The target was a type II toxin-antitoxin system VapC family toxin from Bacteroidota.

Target sequence: MKIIIDTQIFIWTISHPERLSKNTIDLLQENDIFLSQISLMEIAIKQRIGKLPELTIEIEELIEQLIKDNFQILPIKNEHIAAYNKIPLFEYHRDPFDRLLIATSFSEKIPLISSDKNLELYKDLVEIISN

Starting minibinder sequence: GWVELSVALIKKRSKSESGLKTTRTRAFRYYFRNPEGESATLDITITIEKVNGKVTSVTVEVEASAPLDVDVEEIVRKLVKVLLQ

The two are predicted to dock like this:
Amino acid sequence: MKIIIDTQIFIWTISHPERLSKNTIDLLQENDIFLSQISLMEIAIKQRIGKLPELTIEIEELIEQLIKDNFQILPIKNEHIAAYNKIPLFEYHRDPFDRLLIATSFSEKIPLISSDKNLELYKDLVEIISN
Amino acid sequence: GWVELSVALIKKRSKSESGLKTTRTRAFRYYFRNPEGESATLDITITIEKVNGKVTSVTVEVEASAPLDVDVEEIVRKLVKVLLQ
């Protein structure tokens, strides 16, 4: 099946797979895995501001590695952006990257793997697979 | 020395034998680069066999494409720990 992973799950997949659960490792190995371009942008921003010291690979090289490892890069589409305003805005969850990932999962009808408990707020709209 | 760039989880299908015995294999490829700009890989394959839901075998196969100066034992230990939870 097709699965979208959030940014943190992707970072752990390519740097610290021992932080993934056994079930997440199995899902990543057995399914078609999509990484949104918004996650690549989030990584680039965090690397630039020094908030991602555990991942020092340059973005251009990371993209080449993703393709080599059979990850599918999901471009940001107009439908994902349009869906952003259709998902509820919760007082304690306003991160635009996380919300666009939820909007992407919602519009594509593809499950999202996450370790972030805050994304469970959206479980009535999207299938959230917990790490 | 050698610096880790990234890890790939190698795509594999789970395979189960008779109903009392199961076998699962998971494969990881670590990519490294040295200061001279050379690249190397470390392939770790972990096979876990269970009979009646209890672990009866853990096999670890390790193959490096170059003489790596990394702590392979620690890498393997961390991976096995998560896979046995």
């Amino acid at each position: 099946m097709k699965i979208i992973i959030d940014t943190q799950i992707f970072i752990w997949t390519i740097s610290h797979p021992e932080r993934l659960s056994k079930n997440t490792i199995d899902l990543l190995q057995e399914n078609d895995i999509f990484l949104s371009q918004i996650s690549l942008m989030e990584i680039a921003i965090k690397q630039r501001i020094g908030k991602l010291p555990e991942l020092t690979i340059e973005i251009e090289e990371l993209i080449e590695q993703l393709i080599k490892d059979n990850f599918q890069i999901l471009p940001i589409k107009n439908e994902h952006i349009a869906a952003y305003n259709k998902i509820p805005l919760f007082e304690y969850h306003r991160d635009p990257f996380d919300r666009l990932l939820i909007a992407t999962s919602f519009s594509e009808k593809i499950p999202l793997i996450s370790s972030d408990k805050n994304l469970e707020l959206y479980k009535d709209l999207v299938e959230i697979i917990s790490n | 020395g050698w610096v880790e760039l990234s890890v790939a989880l190698i795509k594999k299908r789970s395979k189960s034998e008779s109903g009392l015995k199961t076998t699962r294999t998971r494969a990881f490829r670590y990519y490294f680069r040295n200061p001279e700009g050379e690249s190397a890989t470390l392939d770790i394959t972990i096979t876990i066999e269970k009979v009646n839901g209890k672990v009866t075998s853990v096999t670890v196969e390790v193959e490096a494409s170059a003489p790596l100066d990394v702590d392979v034992e620690e890498i393997v230990r961390k991976l096995v720990k998560v896979l046995l939870q």

Every structure and every effect on binding described here was computed, not measured.

## Round 1: position 7

The first swap put lysine in place of Val7, a binder strand residue that lay against the target's Ile14, Ser15 and Pro17 and shared a backbone hydrogen bond with Ile14. It was predicted to be severely damaging, and the starting design remained the working design. No reliable bound arrangement emerged; a long, charged chain probably suited this largely nonpolar spot poorly.

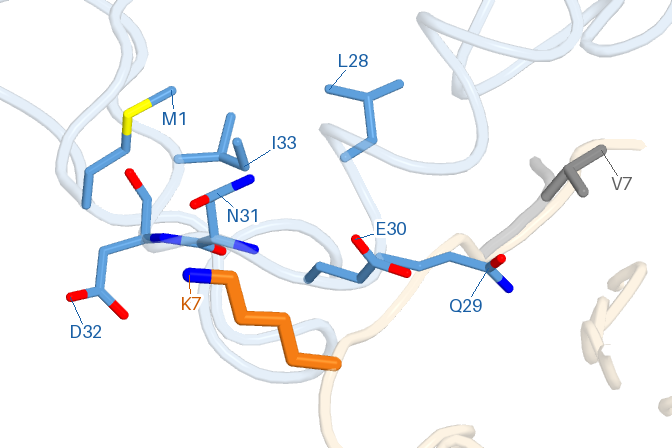
Lysine in place of Val7, overlaid on the starting pose near target Leu28 to Ile33, with the old side chain gray, the new one orange and target residues blue. Here and below, any dashes link polar atoms that lie close in one sampled model; a bond that most other predictions lack is treated as absent in the text.

## Round 2: position 82

Glutamate went in place of Val82, which rested on the target's Ser21 from the binder's helix. The variant was predicted to bind far worse and was dropped. It could not be placed on the target with confidence, perhaps because a carboxylate had to shed water where valine had fitted.

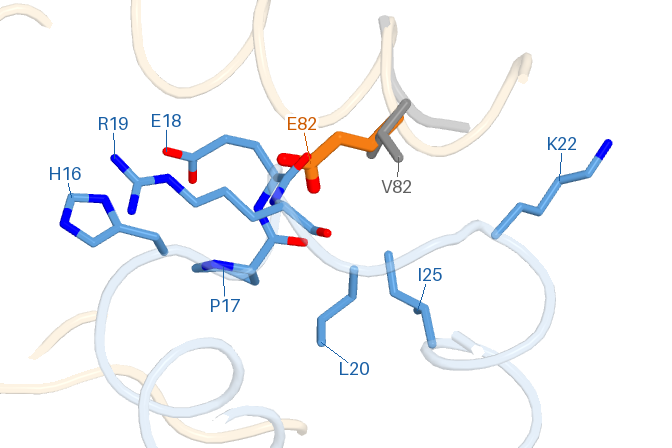
Glutamate in place of Val82, overlaid on the starting pose near target Pro17, Glu18, Lys22 and Ile25.

## Round 3: position 6

Phenylalanine was tried in place of Ser6, a binder strand residue that only grazed the target's Ile14 and Gln65. This was predicted to be advantageous and entered the working design. The ring settled against target Ile14, Leu62, Gln65 and Leu66, apparently covering a hydrophobic patch that serine was too small to fill.

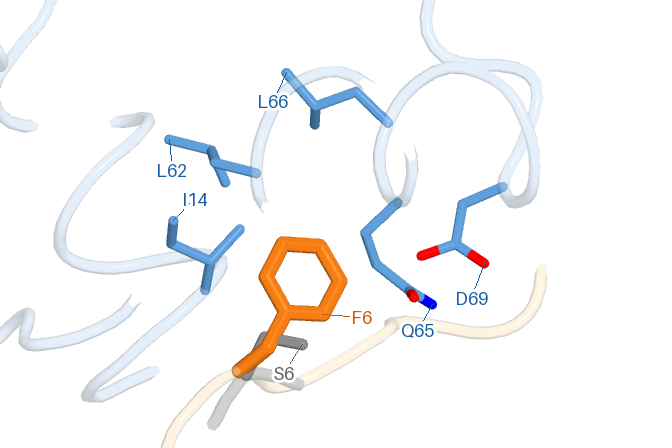
Phenylalanine in place of Ser6, with target Ile14, Leu62, Gln65, Leu66 and Asp69.

## Round 4: position 8

The binder next received threonine in place of Ala8, which had scant contact with the target's Asp69. The swap was predicted to be tolerated, without gain, so alanine stayed. Threonine touched and hydrogen-bonded to Asp69, but that bond may merely have replaced one with water.

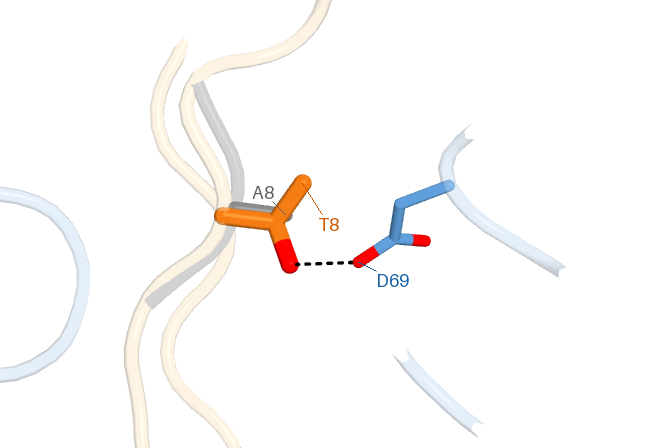
Threonine in place of Ala8, with target Asp69.

## Round 5: position 7

Phenylalanine went in place of the binder's Val7, the residue seated on target Ile14, Ser15 and Pro17. Predicted to be very harmful, it was discarded. The ring kept the backbone bond and touched target Thr13, Ile14 and Pro17, but binder Phe28 lost target Pro17 and binder Val82 lost target Ser21. Together with the lysine result, this suggested a site too tight for large side chains.

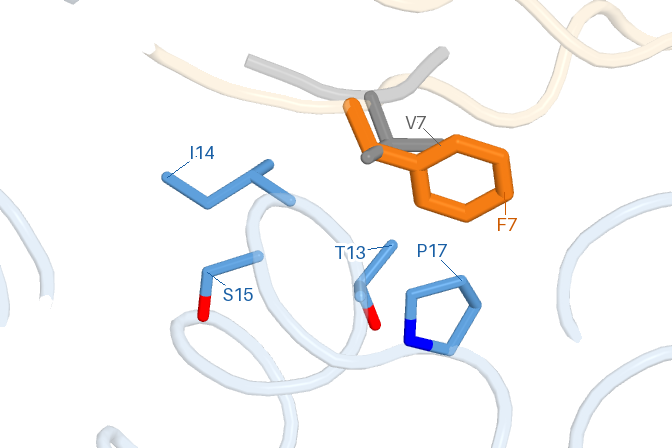
Phenylalanine in place of Val7, with target Thr13, Ile14, Ser15 and Pro17.

## Round 6: position 26

On the binder's second strand, tyrosine was put in place of Arg26, which formed a salt bridge with the target's Asp26. The variant was predicted to bind better and became the working design. Tyrosine hydrogen-bonded to that aspartate and leaned on target Ile25 and Gln29, while binder Leu5 and Phe6 reached target Ile57. Ring packing plus a polar bond seemed to outweigh the lost salt bridge and the loss of backbone bonds from binder Ile10 and Gln85.

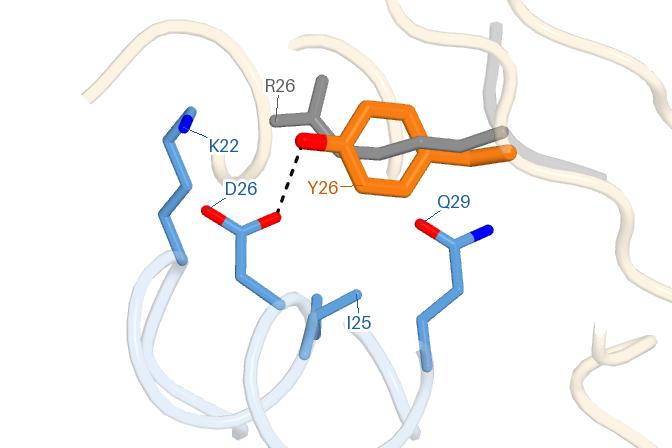
Tyrosine in place of Arg26, with target Lys22, Ile25, Asp26 and Gln29.

## Round 7: position 18

Arginine was tried in place of Ser18, a binder loop residue with no lasting hold on the target. The swap was predicted to be harmless but no help, and serine stayed. Arginine found no steady partner either, so the position probably lay outside the interface.

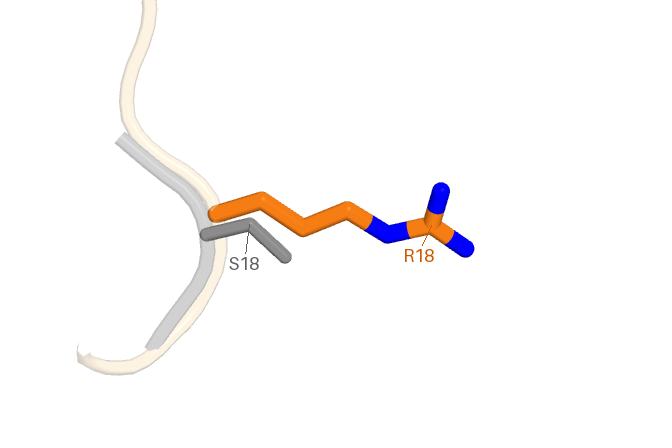
Arginine in place of Ser18, with no target residue near enough to draw.

## Round 8: position 83

In the binder's helix, valine went in place of Leu83, which pressed on the target's Ile25. This was predicted to be damaging, and leucine was retained. Valine only brushed target Lys22 and Ile25, and binder Tyr26 lost its packing on target Gln29. Although binder Leu9 gained contact with Ile25, the shorter side chain probably left a gap.

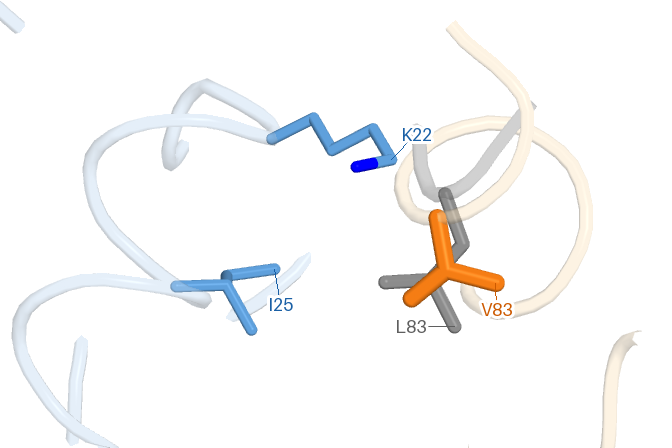
Valine in place of Leu83, with target Lys22 and Ile25.

## Round 9: position 8

Lysine was put in place of the binder's Ala8, which had no steady target contact in the working design. The variant was predicted to bind about as well and was not adopted. Lysine formed a salt bridge with target Asp69, but the pair was probably too exposed to water to add much.

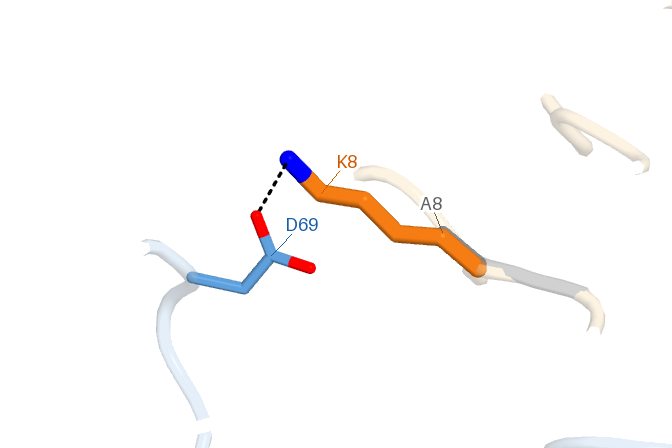
Lysine in place of Ala8, with target Asp69.

## Round 10: position 26

Histidine went in place of the binder's Tyr26, which lay on target Ile25 and Gln29 and hydrogen-bonded to target Asp26. It was predicted to be harmful, so tyrosine stayed. Histidine kept the hydrogen bond and the Gln29 contact but missed Ile25. Other contacts shifted both ways, yet the comparison suggested that covering Ile25 was part of tyrosine's advantage.

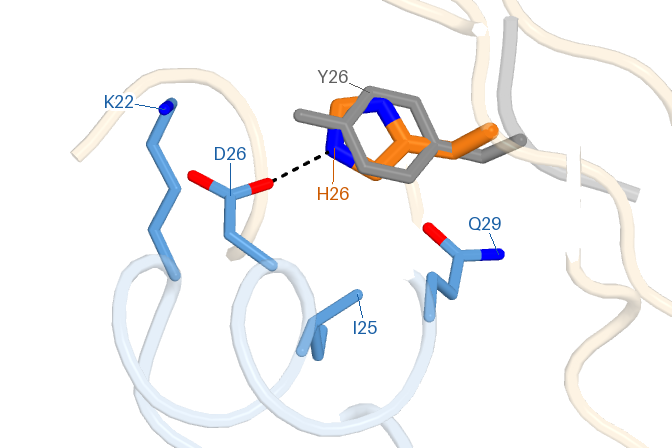
Histidine in place of Tyr26, with target Lys22, Ile25, Asp26 and Gln29.

## Round 11: position 4

Leucine was tried in place of Glu4, a binder strand residue that skimmed the target's Ile14, Ser15 and Thr56. The swap was predicted to be helpful and joined the working design. Leucine rested on Ser15, and its backbone hydrogen-bonded to Thr56, although binder Arg24 and Thr25 lost bonds to target Gln29. An uncharged side chain was probably easier to accommodate beside these neutral residues.

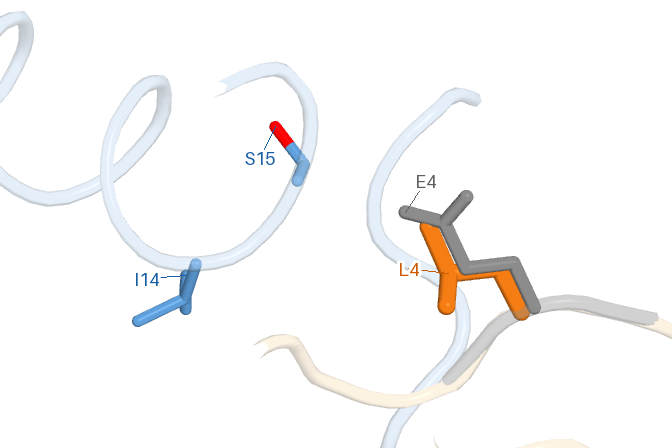
Leucine in place of Glu4, with target Ile14 and Ser15.

## Round 12: position 31

Alanine went in place of the binder's Tyr31, by then only loosely touching target Gln65 and Asp69. Removing the ring was predicted to be tolerated, though with no gain, and tyrosine remained. Alanine made no steady contact, implying that the ring had contributed little.

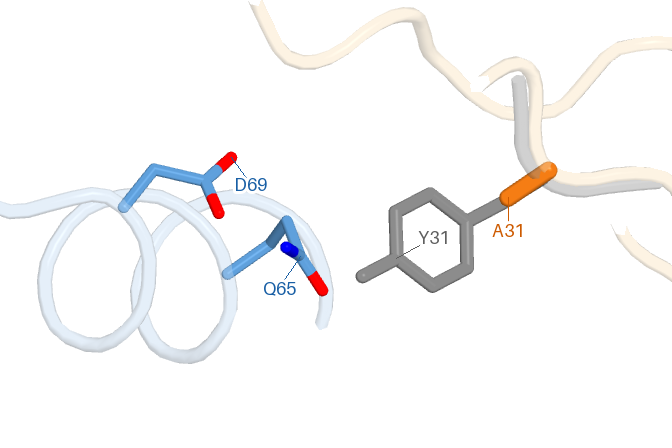
Alanine in place of Tyr31, with target Gln65 and Asp69.

## Round 13: position 83

Tyrosine was put in place of Leu83, the binder helix residue resting on target Ile25. The variant was predicted to bind worse and was set aside. The ring touched target Lys22 and Ile25, but neighboring binder Val82 lost both target Ser21 and Ile25. With valine apparently too short and tyrosine too bulky, leucine's size seemed to matter.

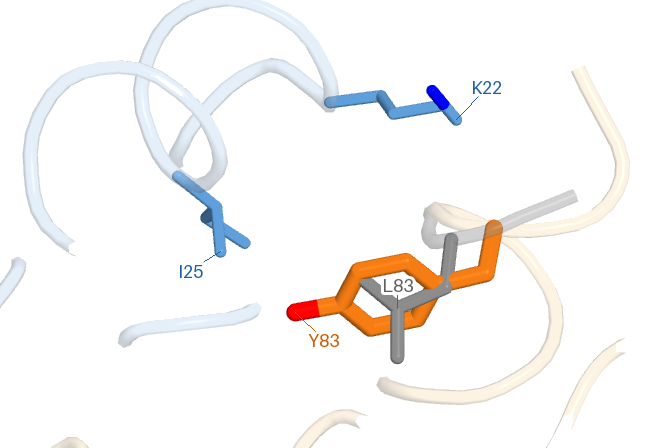
Tyrosine in place of Leu83, with target Lys22 and Ile25.

## Round 14: position 4

Valine went in place of the binder's Leu4, which lay on target Ser15 and made a backbone bond to target Thr56. This was predicted to be harmless, with no advantage, so leucine stayed. Valine hardly reached Ser15 and lacked the Thr56 bond, while binder Arg24 and Thr25 regained their bonds to target Gln29. The earlier gain may therefore have owed more to removing glutamate than to leucine's particular contacts.

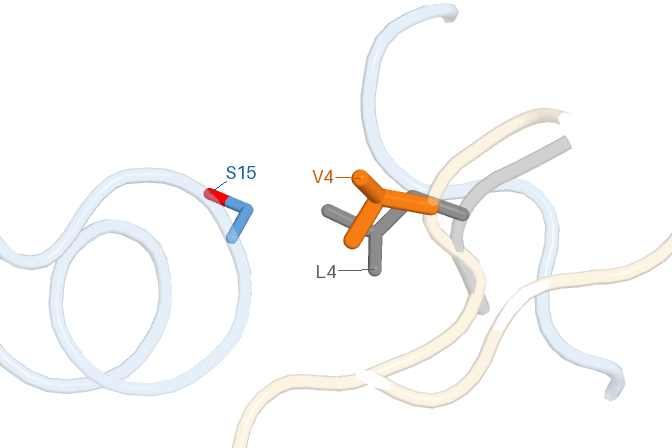
Valine in place of Leu4, with target Ser15.

## Round 15: position 8

Glutamate was tried in place of the binder's Ala8, which faintly touched target Asp69. It was predicted to be tolerated but was not carried forward. Glutamate lay against Asp69 despite their like charges. Since threonine and lysine had also changed little, water probably screened this position.

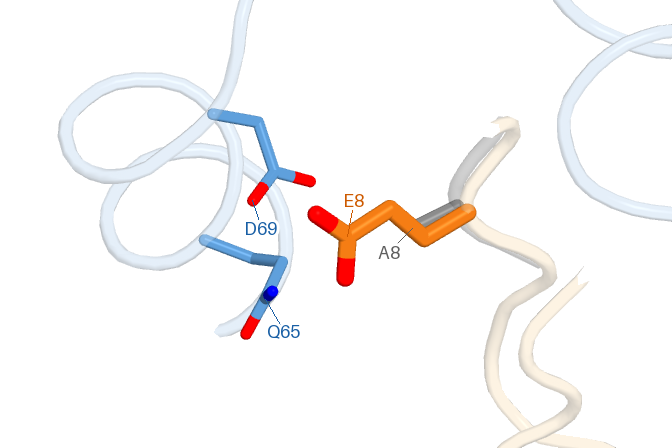
Glutamate in place of Ala8, with target Gln65 and Asp69.

## Round 16: position 78

Asparagine went in place of Lys78, a binder helix residue lying against the target's Glu18. The variant was predicted to bind much as before, and lysine was kept. Asparagine still touched Glu18, though binder Leu79 no longer did. The positive charge was evidently dispensable.

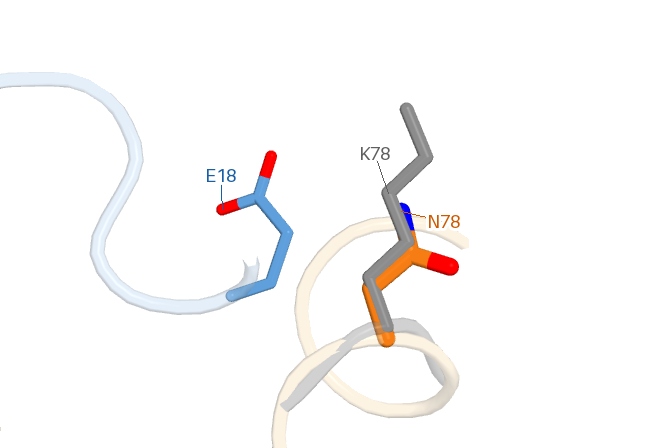
Asparagine in place of Lys78, with target Glu18.

## Round 17: position 6

Lysine was put in place of the binder's Phe6, whose ring covered target Ile14, Leu62, Gln65 and Leu66. The swap was predicted to be damaging, and phenylalanine remained. Lysine hydrogen-bonded to Gln65 and formed a salt bridge with target Glu61, while binder Arg33 lost its own bridge to that residue. Binder Leu4 and Leu5 also lost packing. The new polar bonds apparently could not repay the uncovering of the hydrophobic patch.

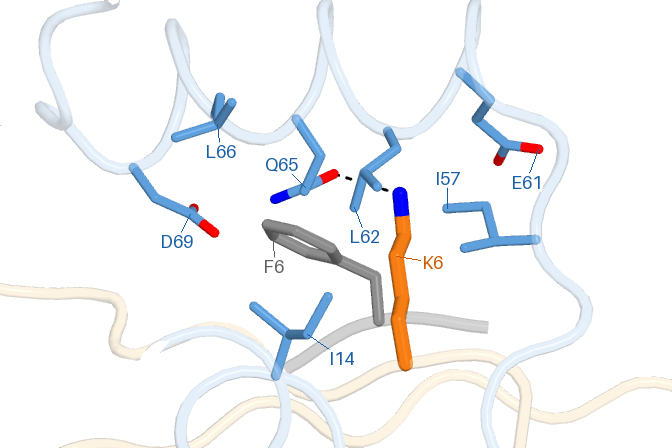
Lysine in place of Phe6, with target Ile14, Ile57, Glu61, Leu62, Gln65, Leu66 and Asp69.

The best design overall was that of round 11, with leucine in place of Glu4, phenylalanine in place of Ser6 and tyrosine in place of Arg26. It was predicted to bind far better than the starting design, through a confidently modelled interface.

Final minibinder sequence: GWVLLFVALIKKRSKSESGLKTTRTYAFRYYFRNPEGESATLDITITIEKVNGKVTSVTVEVEASAPLDVDVEEIVRKLVKVLLQ

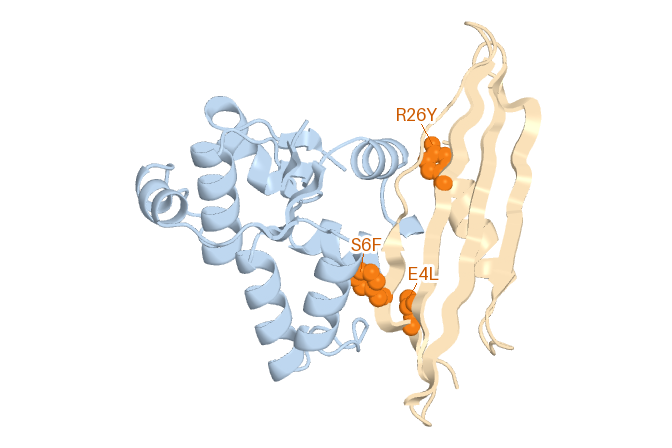
The whole final complex, with the target pale blue, the binder pale orange and the side chains changed from the start shown as orange spheres.

The predictions favored well-fitted nonpolar packing on this target. On the binder's first strand, they favored phenylalanine at position 6 over target Ile14, Leu62 and Leu66, a compact valine at 7 beside target Ile14 and Pro17, and an aliphatic residue at 4. Around target Ile25, they favored valine at binder position 82, leucine at 83 and tyrosine at 26, which also hydrogen-bonded to target Asp26. Salt bridges from binder Arg24 and Arg33 persisted but were never tested directly, while positions 8, 18, 31 and 78 were indifferent to the swaps tried. The changes to avoid were charged residues at 4, 6, 7 or 82, bulky rings at 7 or 83, and smaller side chains at 26 or 83.